Researcher: This site is awkward for a binder. Arginines and a glutamate sit close together beside a shallow, greasy surface of prolines and alanines, with exposed backbone in the loops. Charges need partners of the right sign, while the shallow parts offer little to grip. The target is a GAF domain-containing protein from Sphingomonas, and the binder is a small helical protein of 89 residues.
Target sequence: MLMTGPMIVADEAARQAAVDRLDLPSKRWDERLQRIAERAADVARTPIGAISVVDRARQWMIAKRGPVEDEVPRALSFCAMAIHRPGEALIVPDAAQDPRFANNPYVKGTPAIRFYVGIPLVDRSGYPLGALCVIDHEPHQQMPDLYDLSALAREAERIFIQPN
Starting binder sequence: MLLKEFLKYLEKRIKEELKDFKRSFKILVKKYLKLFESRKDKESKKEILKNFFETTEQLLDDHKYGFEQIKEEFKDYKEELKREKERER

Predicted starting complex, target first:
Amino acid sequence: MLMTGPMIVADEAARQAAVDRLDLPSKRWDERLQRIAERAADVARTPIGAISVVDRARQWMIAKRGPVEDEVPRALSFCAMAIHRPGEALIVPDAAQDPRFANNPYVKGTPAIRFYVGIPLVDRSGYPLGALCVIDHEPHQQMPDLYDLSALAREAERIFIQPN
Amino acid sequence: MLLKEFLKYLEKRIKEELKDFKRSFKILVKKYLKLFESRKDKESKKEILKNFFETTEQLLDDHKYGFEQIKEEFKDYKEELKREKERER
């Protein structure tokens, strides 16, 4: 595993402050974010597309298409793992075979997550806020179009940083 | 910031941290218990229990970090009061 980026885990206080400054709860279910989540699911051909926010102790969905939990404890969150490397997508073709996730109860039990791709969302200073993610209950052998997913992630970032 | 306002802020922050922990722990217990009861073999049950304890330790570590942040805010406020007292002399 290759660790990169100077603002990973060691700067959590600054990261949480960046999240807090954006007043993201007021943007929950914004139609623009909902459309981005839907397009992400279409690009990846998954039943679930979502945009998450990673807070101090939990991950919550600011937008989603498909049946996915509205929030998850951070200790169990795929998106919390994704934000450790904000310049990279976290790609999990089969969570049941991935040592990082195989014992996660969201993988072994309901909802039985198997496929996950998360693209970190960053603010203007590079602090990771959450992720654009796509999720399936079946593993995928082919990778989704990361260029298209990354473009959608950049659109979501612009909405995150806009004043209400 | 007035001392009264700062103390109310700290109380709120501590209460929120505890509330979040209780909510997260309840979720962990529910998920792991359901998973534990869904398996029949002893080895799977042992692995689930091990993972529950490991995840609970991580949850505690996440909230320990939250309390360390509160501690730093308190330290910063103490330094602010010292500077204001020195200025009034």

Modeller: Everything said here about structure and binding is a computed inference, not an experimental observation. In the starting model, two binder helices face the target. On helix 1, Arg23 forms a salt bridge with the target's Glu71, while Tyr32 and Leu35 lie against its Pro105. On helix 2, Tyr65 rests on Glu12 and hydrogen-bonds to the backbone of Ala13.

Researcher: Take two helix 1 mutations together: glutamate 17 to arginine and tyrosine 32 to isoleucine. Glu17 only grazes the target's Arg56, and Tyr32 covers Pro105. What happens?

Modeller: Predicted affinity falls sharply, so the working design stays as it is. The variant has no reliable pose, so its new contacts can't be read. Isoleucine is greasy but lacks tyrosine's aromatic ring, which may matter against a proline. Arg17 would also bring positive charge towards Arg56, and the pair doesn't separate the two effects.

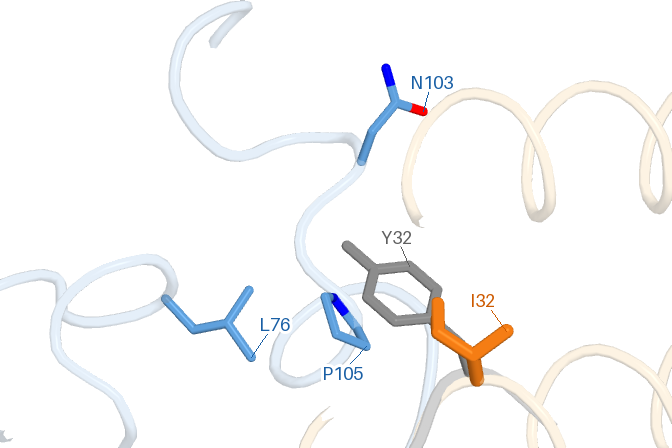
Close-up of tyrosine 32 to isoleucine, laid onto the earlier design's pose, with the old side chain in gray, the new one in orange and the target's Leu76, Asn103 and Pro105 in blue. Throughout, dashed lines are the polar contacts of just the one model drawn; some don't hold up in repeat predictions, and the text doesn't count them.

Researcher: Next, tyrosine 32 to methionine, with glutamate 47 to lysine on helix 2. Tyr32 has the same Pro105 contact, and Glu47 lies at the edge of the target's Asn103 and Lys108.

Modeller: Computed binding goes down by a large margin, and neither mutation is kept. Again the pose is too uncertain to describe contacts. Methionine is flexible and hydrophobic but not aromatic, so losing the ring remains a plausible cause. Lys47 would also place positive charge near Lys108.

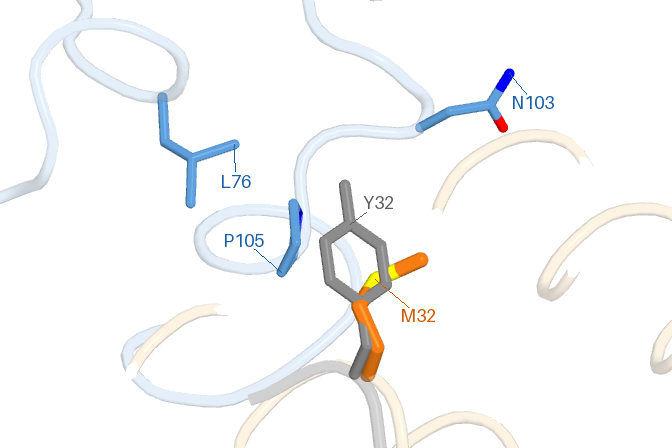
Close-up of tyrosine 32 to methionine, with the target's Leu76, Asn103 and Pro105.

Researcher: Now serine 24 to methionine on helix 1 and glutamine 58 to lysine on helix 2. Ser24 touches the target's Pro73, and Gln58 sits on Ala75.

Modeller: Predicted affinity increases, and both mutations enter the working design. Met24 still meets Pro73 and now also reaches Arg58 and Glu71, while Lys58 keeps the Ala75 contact. Elsewhere, Asp62 gains contact with Ala57 and Leu28 loses Leu76. Methionine's longer, greasier side chain probably covers more of this surface than serine can, though the two mutations aren't tested apart.

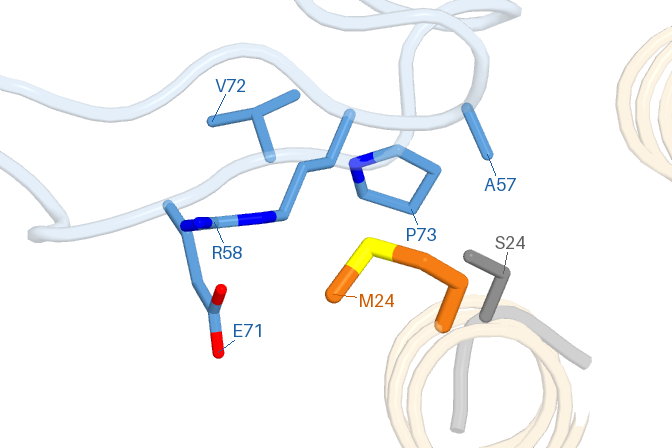
Close-up of serine 24 to methionine, with the target's Ala57, Arg58, Glu71, Val72 and Pro73.

Researcher: What about leucine 2 to lysine and arginine 39 to lysine, both in binder loops? Leu2 has no lasting contact, while Arg39 hydrogen-bonds to the backbone of the target's Lys108.

Modeller: Predicted affinity is essentially unchanged, and the working design keeps Leu2 and Arg39. Neither new lysine holds a lasting contact. The hydrogen bond from Arg39 disappears without a visible penalty, so it may contribute little by itself.

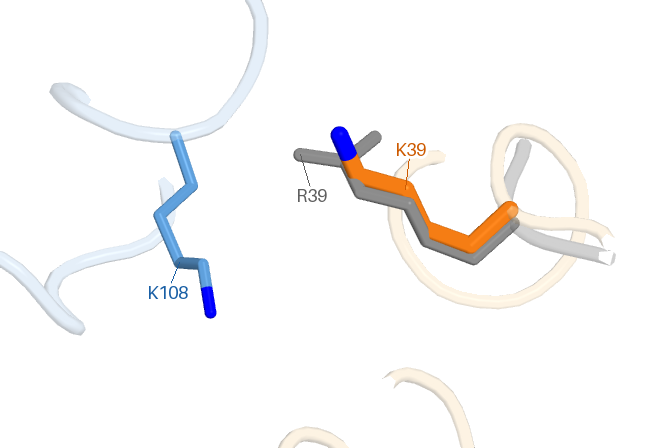
Close-up of arginine 39 to lysine, with the target's Lys108.

Researcher: Then glutamate 17 to methionine on helix 1 and histidine 63 to tyrosine on helix 2. Glu17 still just brushes Arg56, and His63 lies against the target's Ala57.

Modeller: Computed binding goes up, and both mutations are carried forward. Met17 makes no lasting contact, and Tyr63 stays on Ala57. Lys58 loses its Ala75 contact and Tyr65 loses one with Val9, so the contacts don't explain the gain. Nor can it be assigned to either mutation.

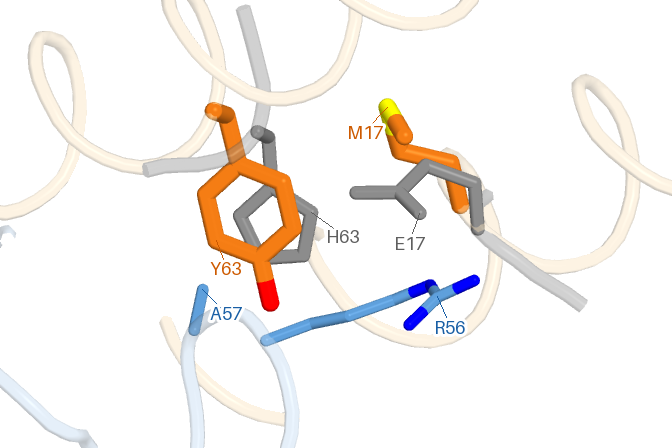
Close-up of histidine 63 to tyrosine and glutamate 17 to methionine, with the target's Arg56 and Ala57.

Researcher: Consider two helix 1 mutations, methionine 24 to phenylalanine and leucine 35 to methionine. Met24 covers Arg58, Glu71 and Pro73; Leu35 touches the target's Pro105 and Lys108.

Modeller: Predicted affinity decreases greatly, so both are dropped. Phe24 keeps all of Met24's contacts and adds Val72, but Met35 keeps only Lys108. Nearby, Arg23 no longer lies against Glu71 and Lys31 loses a salt bridge with Glu69. Phenylalanine is bulkier and more rigid than methionine, which may disturb its neighbours, but the model can't separate that from the change at 35.

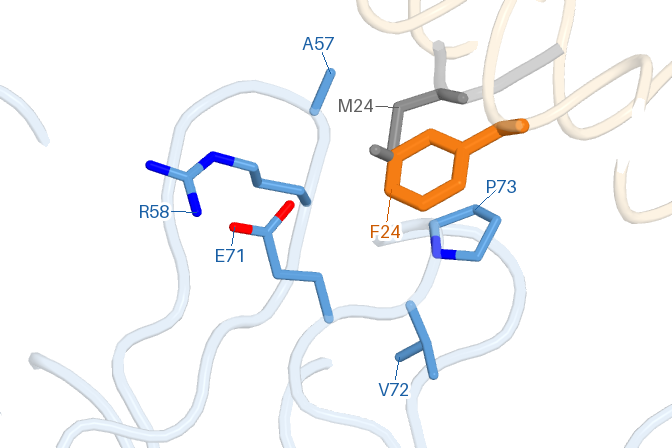
Close-up of methionine 24 to phenylalanine, with the target's Ala57, Arg58, Glu71, Val72 and Pro73.

Researcher: How about lysine 34 to glutamate on helix 1 and asparagine 51 to alanine on helix 2? Lys34 is at the fringe of the target's Thr110, and Asn51 rests on Asn103.

Modeller: There is no real change in predicted affinity, and the working design stands. Glu34 has no lasting contact, and Ala51 keeps only a trace of the one with Asn103. The smaller side chain gives up contact at no evident cost, which suggests that Asn51 isn't critical.

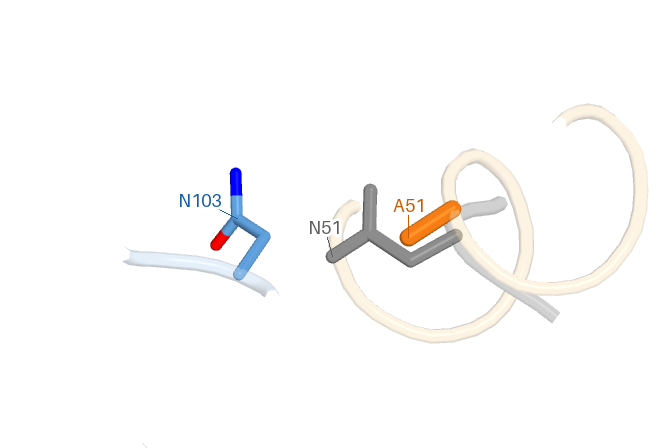
Close-up of asparagine 51 to alanine, with the target's Asn103.

Researcher: Now methionine 24 to phenylalanine is paired with tyrosine 32 to asparagine. Met24 sits on Arg58, Glu71 and Pro73, and Tyr32 on Pro105.

Modeller: Computed binding drops heavily, and the working design keeps Met24 and Tyr32. No dependable pose emerges, so the contacts are unknown. Asparagine is small and polar, a poor replacement for an aromatic side chain against proline. Phe24 may contribute too.

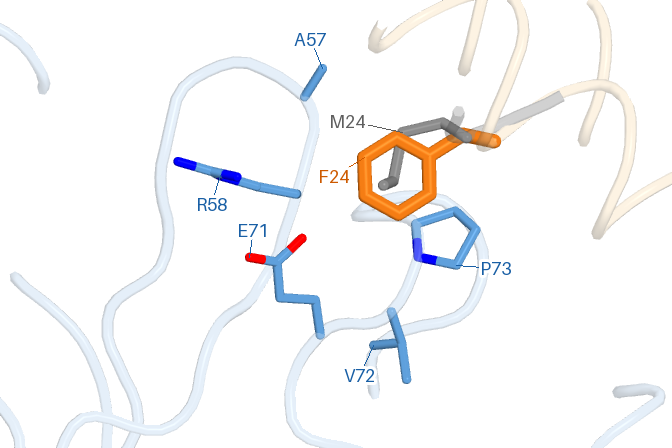
Close-up of methionine 24 to phenylalanine in this second pairing, with the target's Ala57, Arg58, Glu71, Val72 and Pro73.

Researcher: On helix 2, try asparagine 51 to lysine with tyrosine 65 to arginine. Asn51 touches Asn103. Tyr65 covers the target's Ile8 and Glu12, and hydrogen-bonds to the backbone of Ala13.

Modeller: Predicted affinity falls, clearly though not drastically, and neither mutation is kept. Lys51 still lies on Asn103. Arg65 loses all of tyrosine's contacts and ends up near the target's Arg74, where like charges repel. That makes position 65 the likelier source of the loss, without proving it.

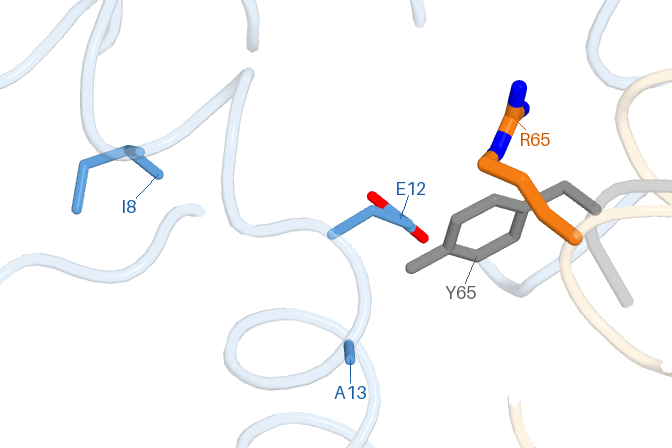
Close-up of tyrosine 65 to arginine, with the target's Ile8, Glu12 and Ala13.

Researcher: Then arginine 23 to phenylalanine on helix 1 and tyrosine 63 to leucine on helix 2. Arg23 has its salt bridge with Glu71, though it also sits near Arg58. Tyr63 rests on Ala57.

Modeller: Computed binding goes down steeply, and both are rejected. Phe23 scarcely meets Glu71, and Leu63 has no lasting contact. Phenylalanine carries no charge to pair with the glutamate, which probably hurts, but losing Tyr63 may add to the damage.

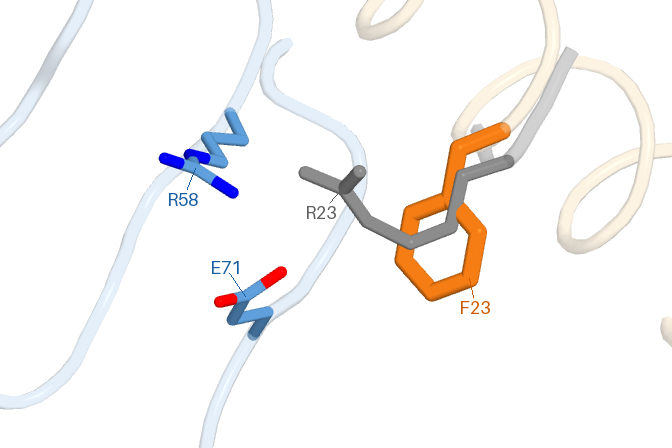
Close-up of arginine 23 to phenylalanine, with the target's Arg58 and Glu71.

Researcher: Three mutations come next: lysine 34 to glutamate on helix 1, and leucine 59 to valine and glycine 66 to aspartate on helix 2. Lys34 skims Thr110, Leu59 skims the target's Pro73 and Ala75, and Gly66 touches nothing.

Modeller: Predicted affinity rises, and all three join the working design. Asp66 forms a salt bridge with Arg56, Val59 keeps its light contacts, and Glu34 has none that last. Opposite charges meeting at Arg56 offer a sensible reason for the gain, but no variant tests Asp66 alone.

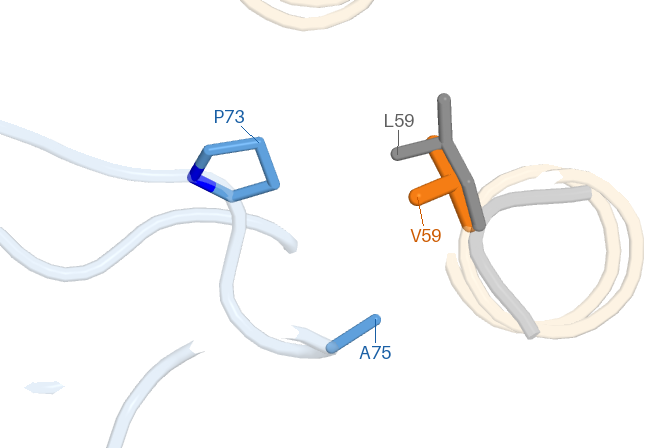
Close-up of leucine 59 to valine, with the target's Pro73 and Ala75.

Researcher: What do lysine 30 to arginine on helix 1 and aspartate 41 to serine in a loop do? Neither original residue holds a target contact.

Modeller: Predicted affinity stays level, and the working design doesn't change. Arg30 gains a salt bridge with the target's Glu69, Ser41 touches nothing, and Asn51 loses its contact with Asn103. An extra charge pair doesn't guarantee a gain, perhaps because it is exposed to water.

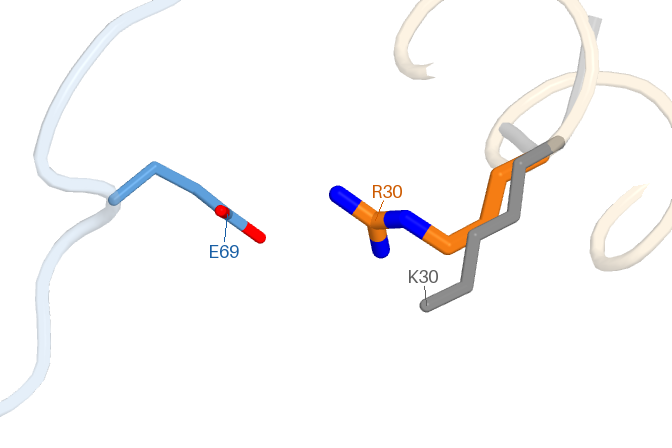
Close-up of lysine 30 to arginine, with the target's Glu69.

Researcher: And lysine 30 to arginine with leucine 18 to isoleucine, both on helix 1? Leu18, like Lys30, has no lasting contact with the target.

Modeller: Computed binding again holds steady, and neither mutation is adopted. Arg30 makes the same salt bridge with Glu69, Ile18 stays clear of the target, and Ile27 gains contact with Pro73. This fits the idea that the Glu69 pairing adds little.

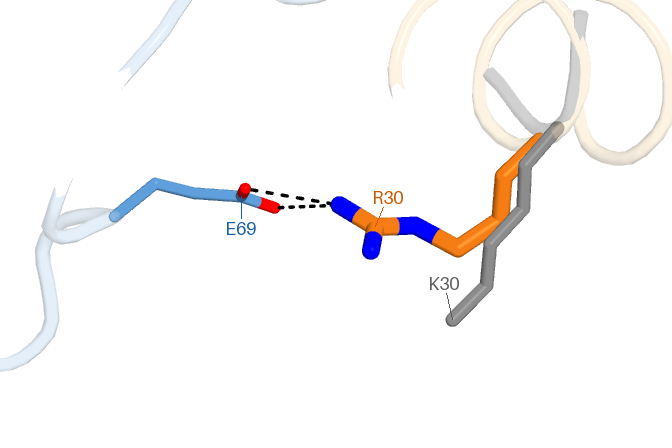
Close-up of lysine 30 to arginine, here paired with leucine 18 to isoleucine, with the target's Glu69.

Researcher: Next are lysine 31 to glutamine and glutamate 34 to glutamine on helix 1, with aspartate 61 to proline on helix 2. Lys31 lies on the target's Pro105 and Tyr106 and hydrogen-bonds to the backbone of Thr110. Glu34 touches nothing, and Asp61 rests on Pro6.

Modeller: Predicted affinity drops by a wide margin, so all three are discarded. Gln31 keeps Pro105 and Tyr106 but loses the hydrogen bond, Gln34 adds nothing, and Pro61 loses Pro6. A salt bridge between Asp20 and Arg58 also goes. Proline tends to disrupt a helix, so Pro61 is a strong suspect, though not an isolated one.

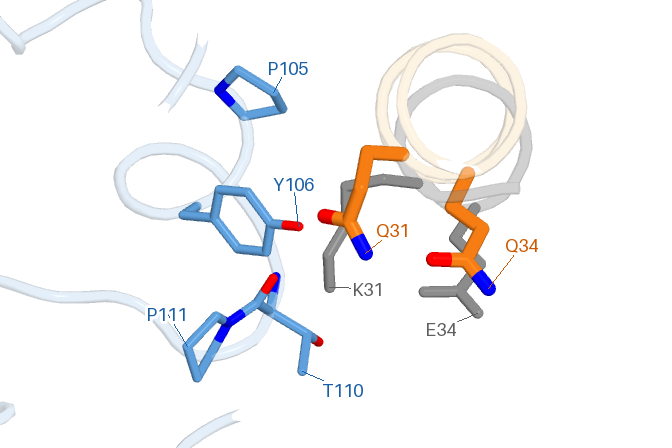
Close-up of lysine 31 to glutamine and glutamate 34 to glutamine, with the target's Pro105, Tyr106, Thr110 and Pro111.

Researcher: Now tyrosine 32 to leucine, with aspartate 62 to asparagine on helix 2. Tyr32 covers Pro105, and Asp62 lies against Ala57.

Modeller: Computed binding falls a long way, and the working design keeps both residues. The binder shifts on the target. Leu32 has no lasting contact, whereas Asn62 keeps Ala57 and gains Pro6, including a hydrogen bond to its backbone. Leucine is hydrophobic, so grease alone doesn't seem to replace tyrosine's aromatic ring.

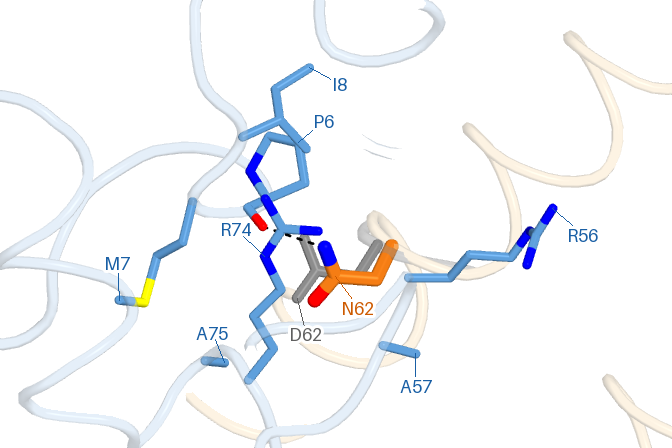
Close-up of aspartate 62 to asparagine, with the target's Pro6, Met7, Ile8, Arg56, Ala57, Arg74 and Ala75.

Researcher: Try aspartate 41 to serine in the loop, with asparagine 51 to alanine and lysine 58 to glutamate on helix 2. Asp41 has no contact, Asn51 rests on Asn103, and Lys58 lightly touches Pro6 and Ala75.

Modeller: Predicted affinity barely moves, and none of the three is kept. Ser41 and Ala51 have no lasting contact, and Glu58 just reaches Ala75. Reversing the charge at 58 has no visible cost here, in keeping with its light contacts.

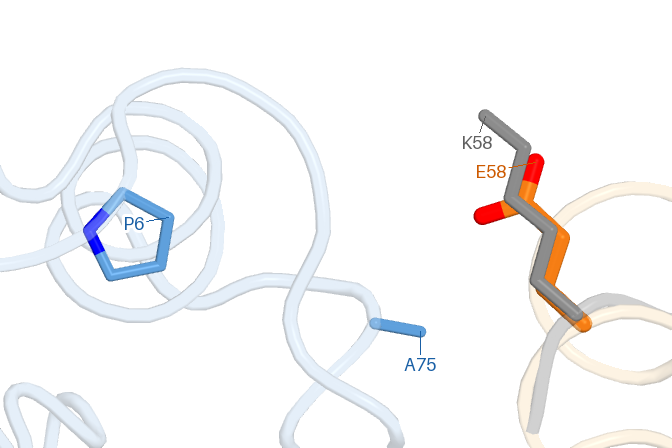
Close-up of lysine 58 to glutamate, with the target's Pro6 and Ala75.

Researcher: Then methionine 24 to glutamate and leucine 35 to isoleucine on helix 1, with tyrosine 63 to histidine on helix 2. Met24 covers Arg58, Glu71, Val72 and Pro73; Leu35 meets Pro105 and Lys108; Tyr63 touches Ala57.

Modeller: Predicted affinity decreases severely, and the working design is retained. The pose shifts. Glu24 reaches Ala57, Pro73 and the backbone of Ala75, but leaves Arg58 and Glu71. Ile35 keeps its contacts, while His63 has none that last. Putting a negative charge where Met24 sat near Glu71 is a likely problem, though the three mutations can't be separated.

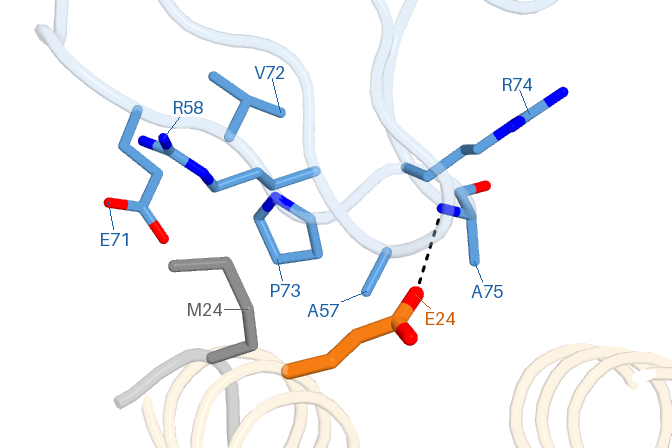
Close-up of methionine 24 to glutamate, with the target's Ala57, Arg58, Glu71, Val72, Pro73, Arg74 and Ala75.

Researcher: And leucine 35 to methionine on helix 1 with aspartate 62 to alanine on helix 2? Leu35 lies on Pro105 and Lys108, and Asp62 on Ala57.

Modeller: Computed binding takes a large step down, and neither mutation is accepted. Met35 keeps both contacts and adds Gly109, while Ala62 hardly meets Ala57. Arg39 and Tyr65 lose their backbone hydrogen bonds, and Asp61 loses Pro6. The contacts at the mutated positions don't account for so large a fall.

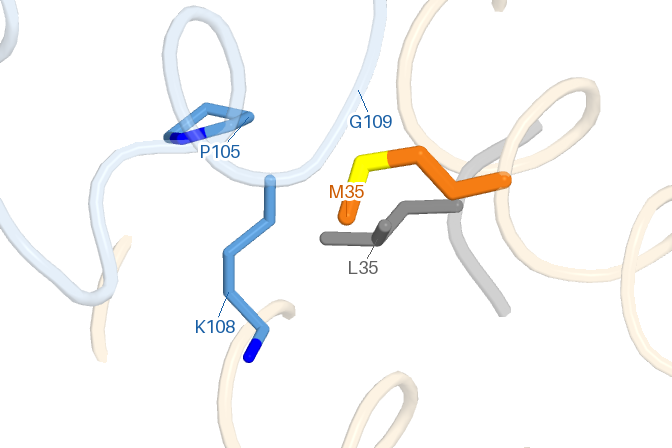
Close-up of leucine 35 to methionine, with the target's Pro105, Lys108 and Gly109.

Researcher: Which design is best overall, and how does it compare with the start?

Modeller: The best is the one carrying Met17, Met24, Glu34, Lys58, Val59, Tyr63 and Asp66. Its predicted affinity is far higher than the starting design's.
Final binder sequence: MLLKEFLKYLEKRIKEMLKDFKRMFKILVKKYLELFESRKDKESKKEILKNFFETTEKVLDDYKYDFEQIKEEFKDYKEELKREKERER

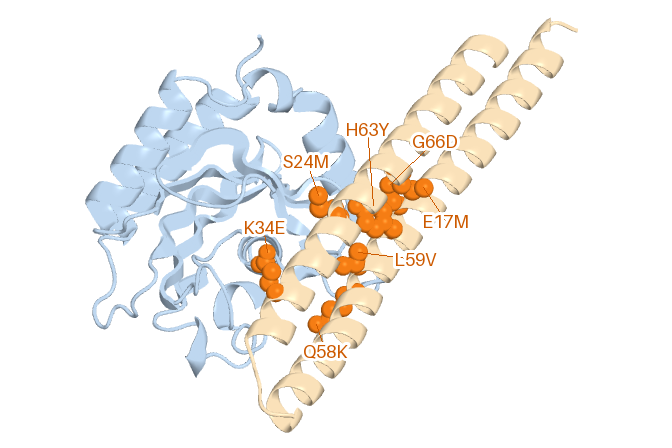
The whole final complex, with the target in pale blue, the binder in pale orange and the side chains that differ from the start as orange spheres.

Researcher: So what does this target want from a binder?

Modeller: The predictions favor an aromatic residue at 32, over the target's Pro105. Isoleucine, methionine, asparagine and leucine all come with large predicted losses, though always beside another mutation. At 24 they favor a flexible, greasy methionine across Arg58, Glu71 and Pro73; variants with phenylalanine or glutamate there fare much worse. Leucine looks best at 35, since methionine and isoleucine appear only in losing combinations.

Charge should match the local partner. The predictions support arginine at 23 facing Glu71 and, more tentatively, aspartate at 66 facing Arg56. On helix 2, tyrosine at 65 suits Ile8, Glu12 and the backbone of Ala13, while tyrosine at 63 suits Ala57.

Researcher: And what is best avoided, or left free?

Modeller: The predictions advise against arginine at 65, near Arg74, and against proline within helix 2. Changes at 62 also look risky, though none is tested alone. Positions 51 and 58 tolerate alanine and glutamate respectively, and lysine at 39 costs nothing visible. Arginine at 30 gains a salt bridge with Glu69 but no predicted affinity, so a new contact is not in itself an improvement.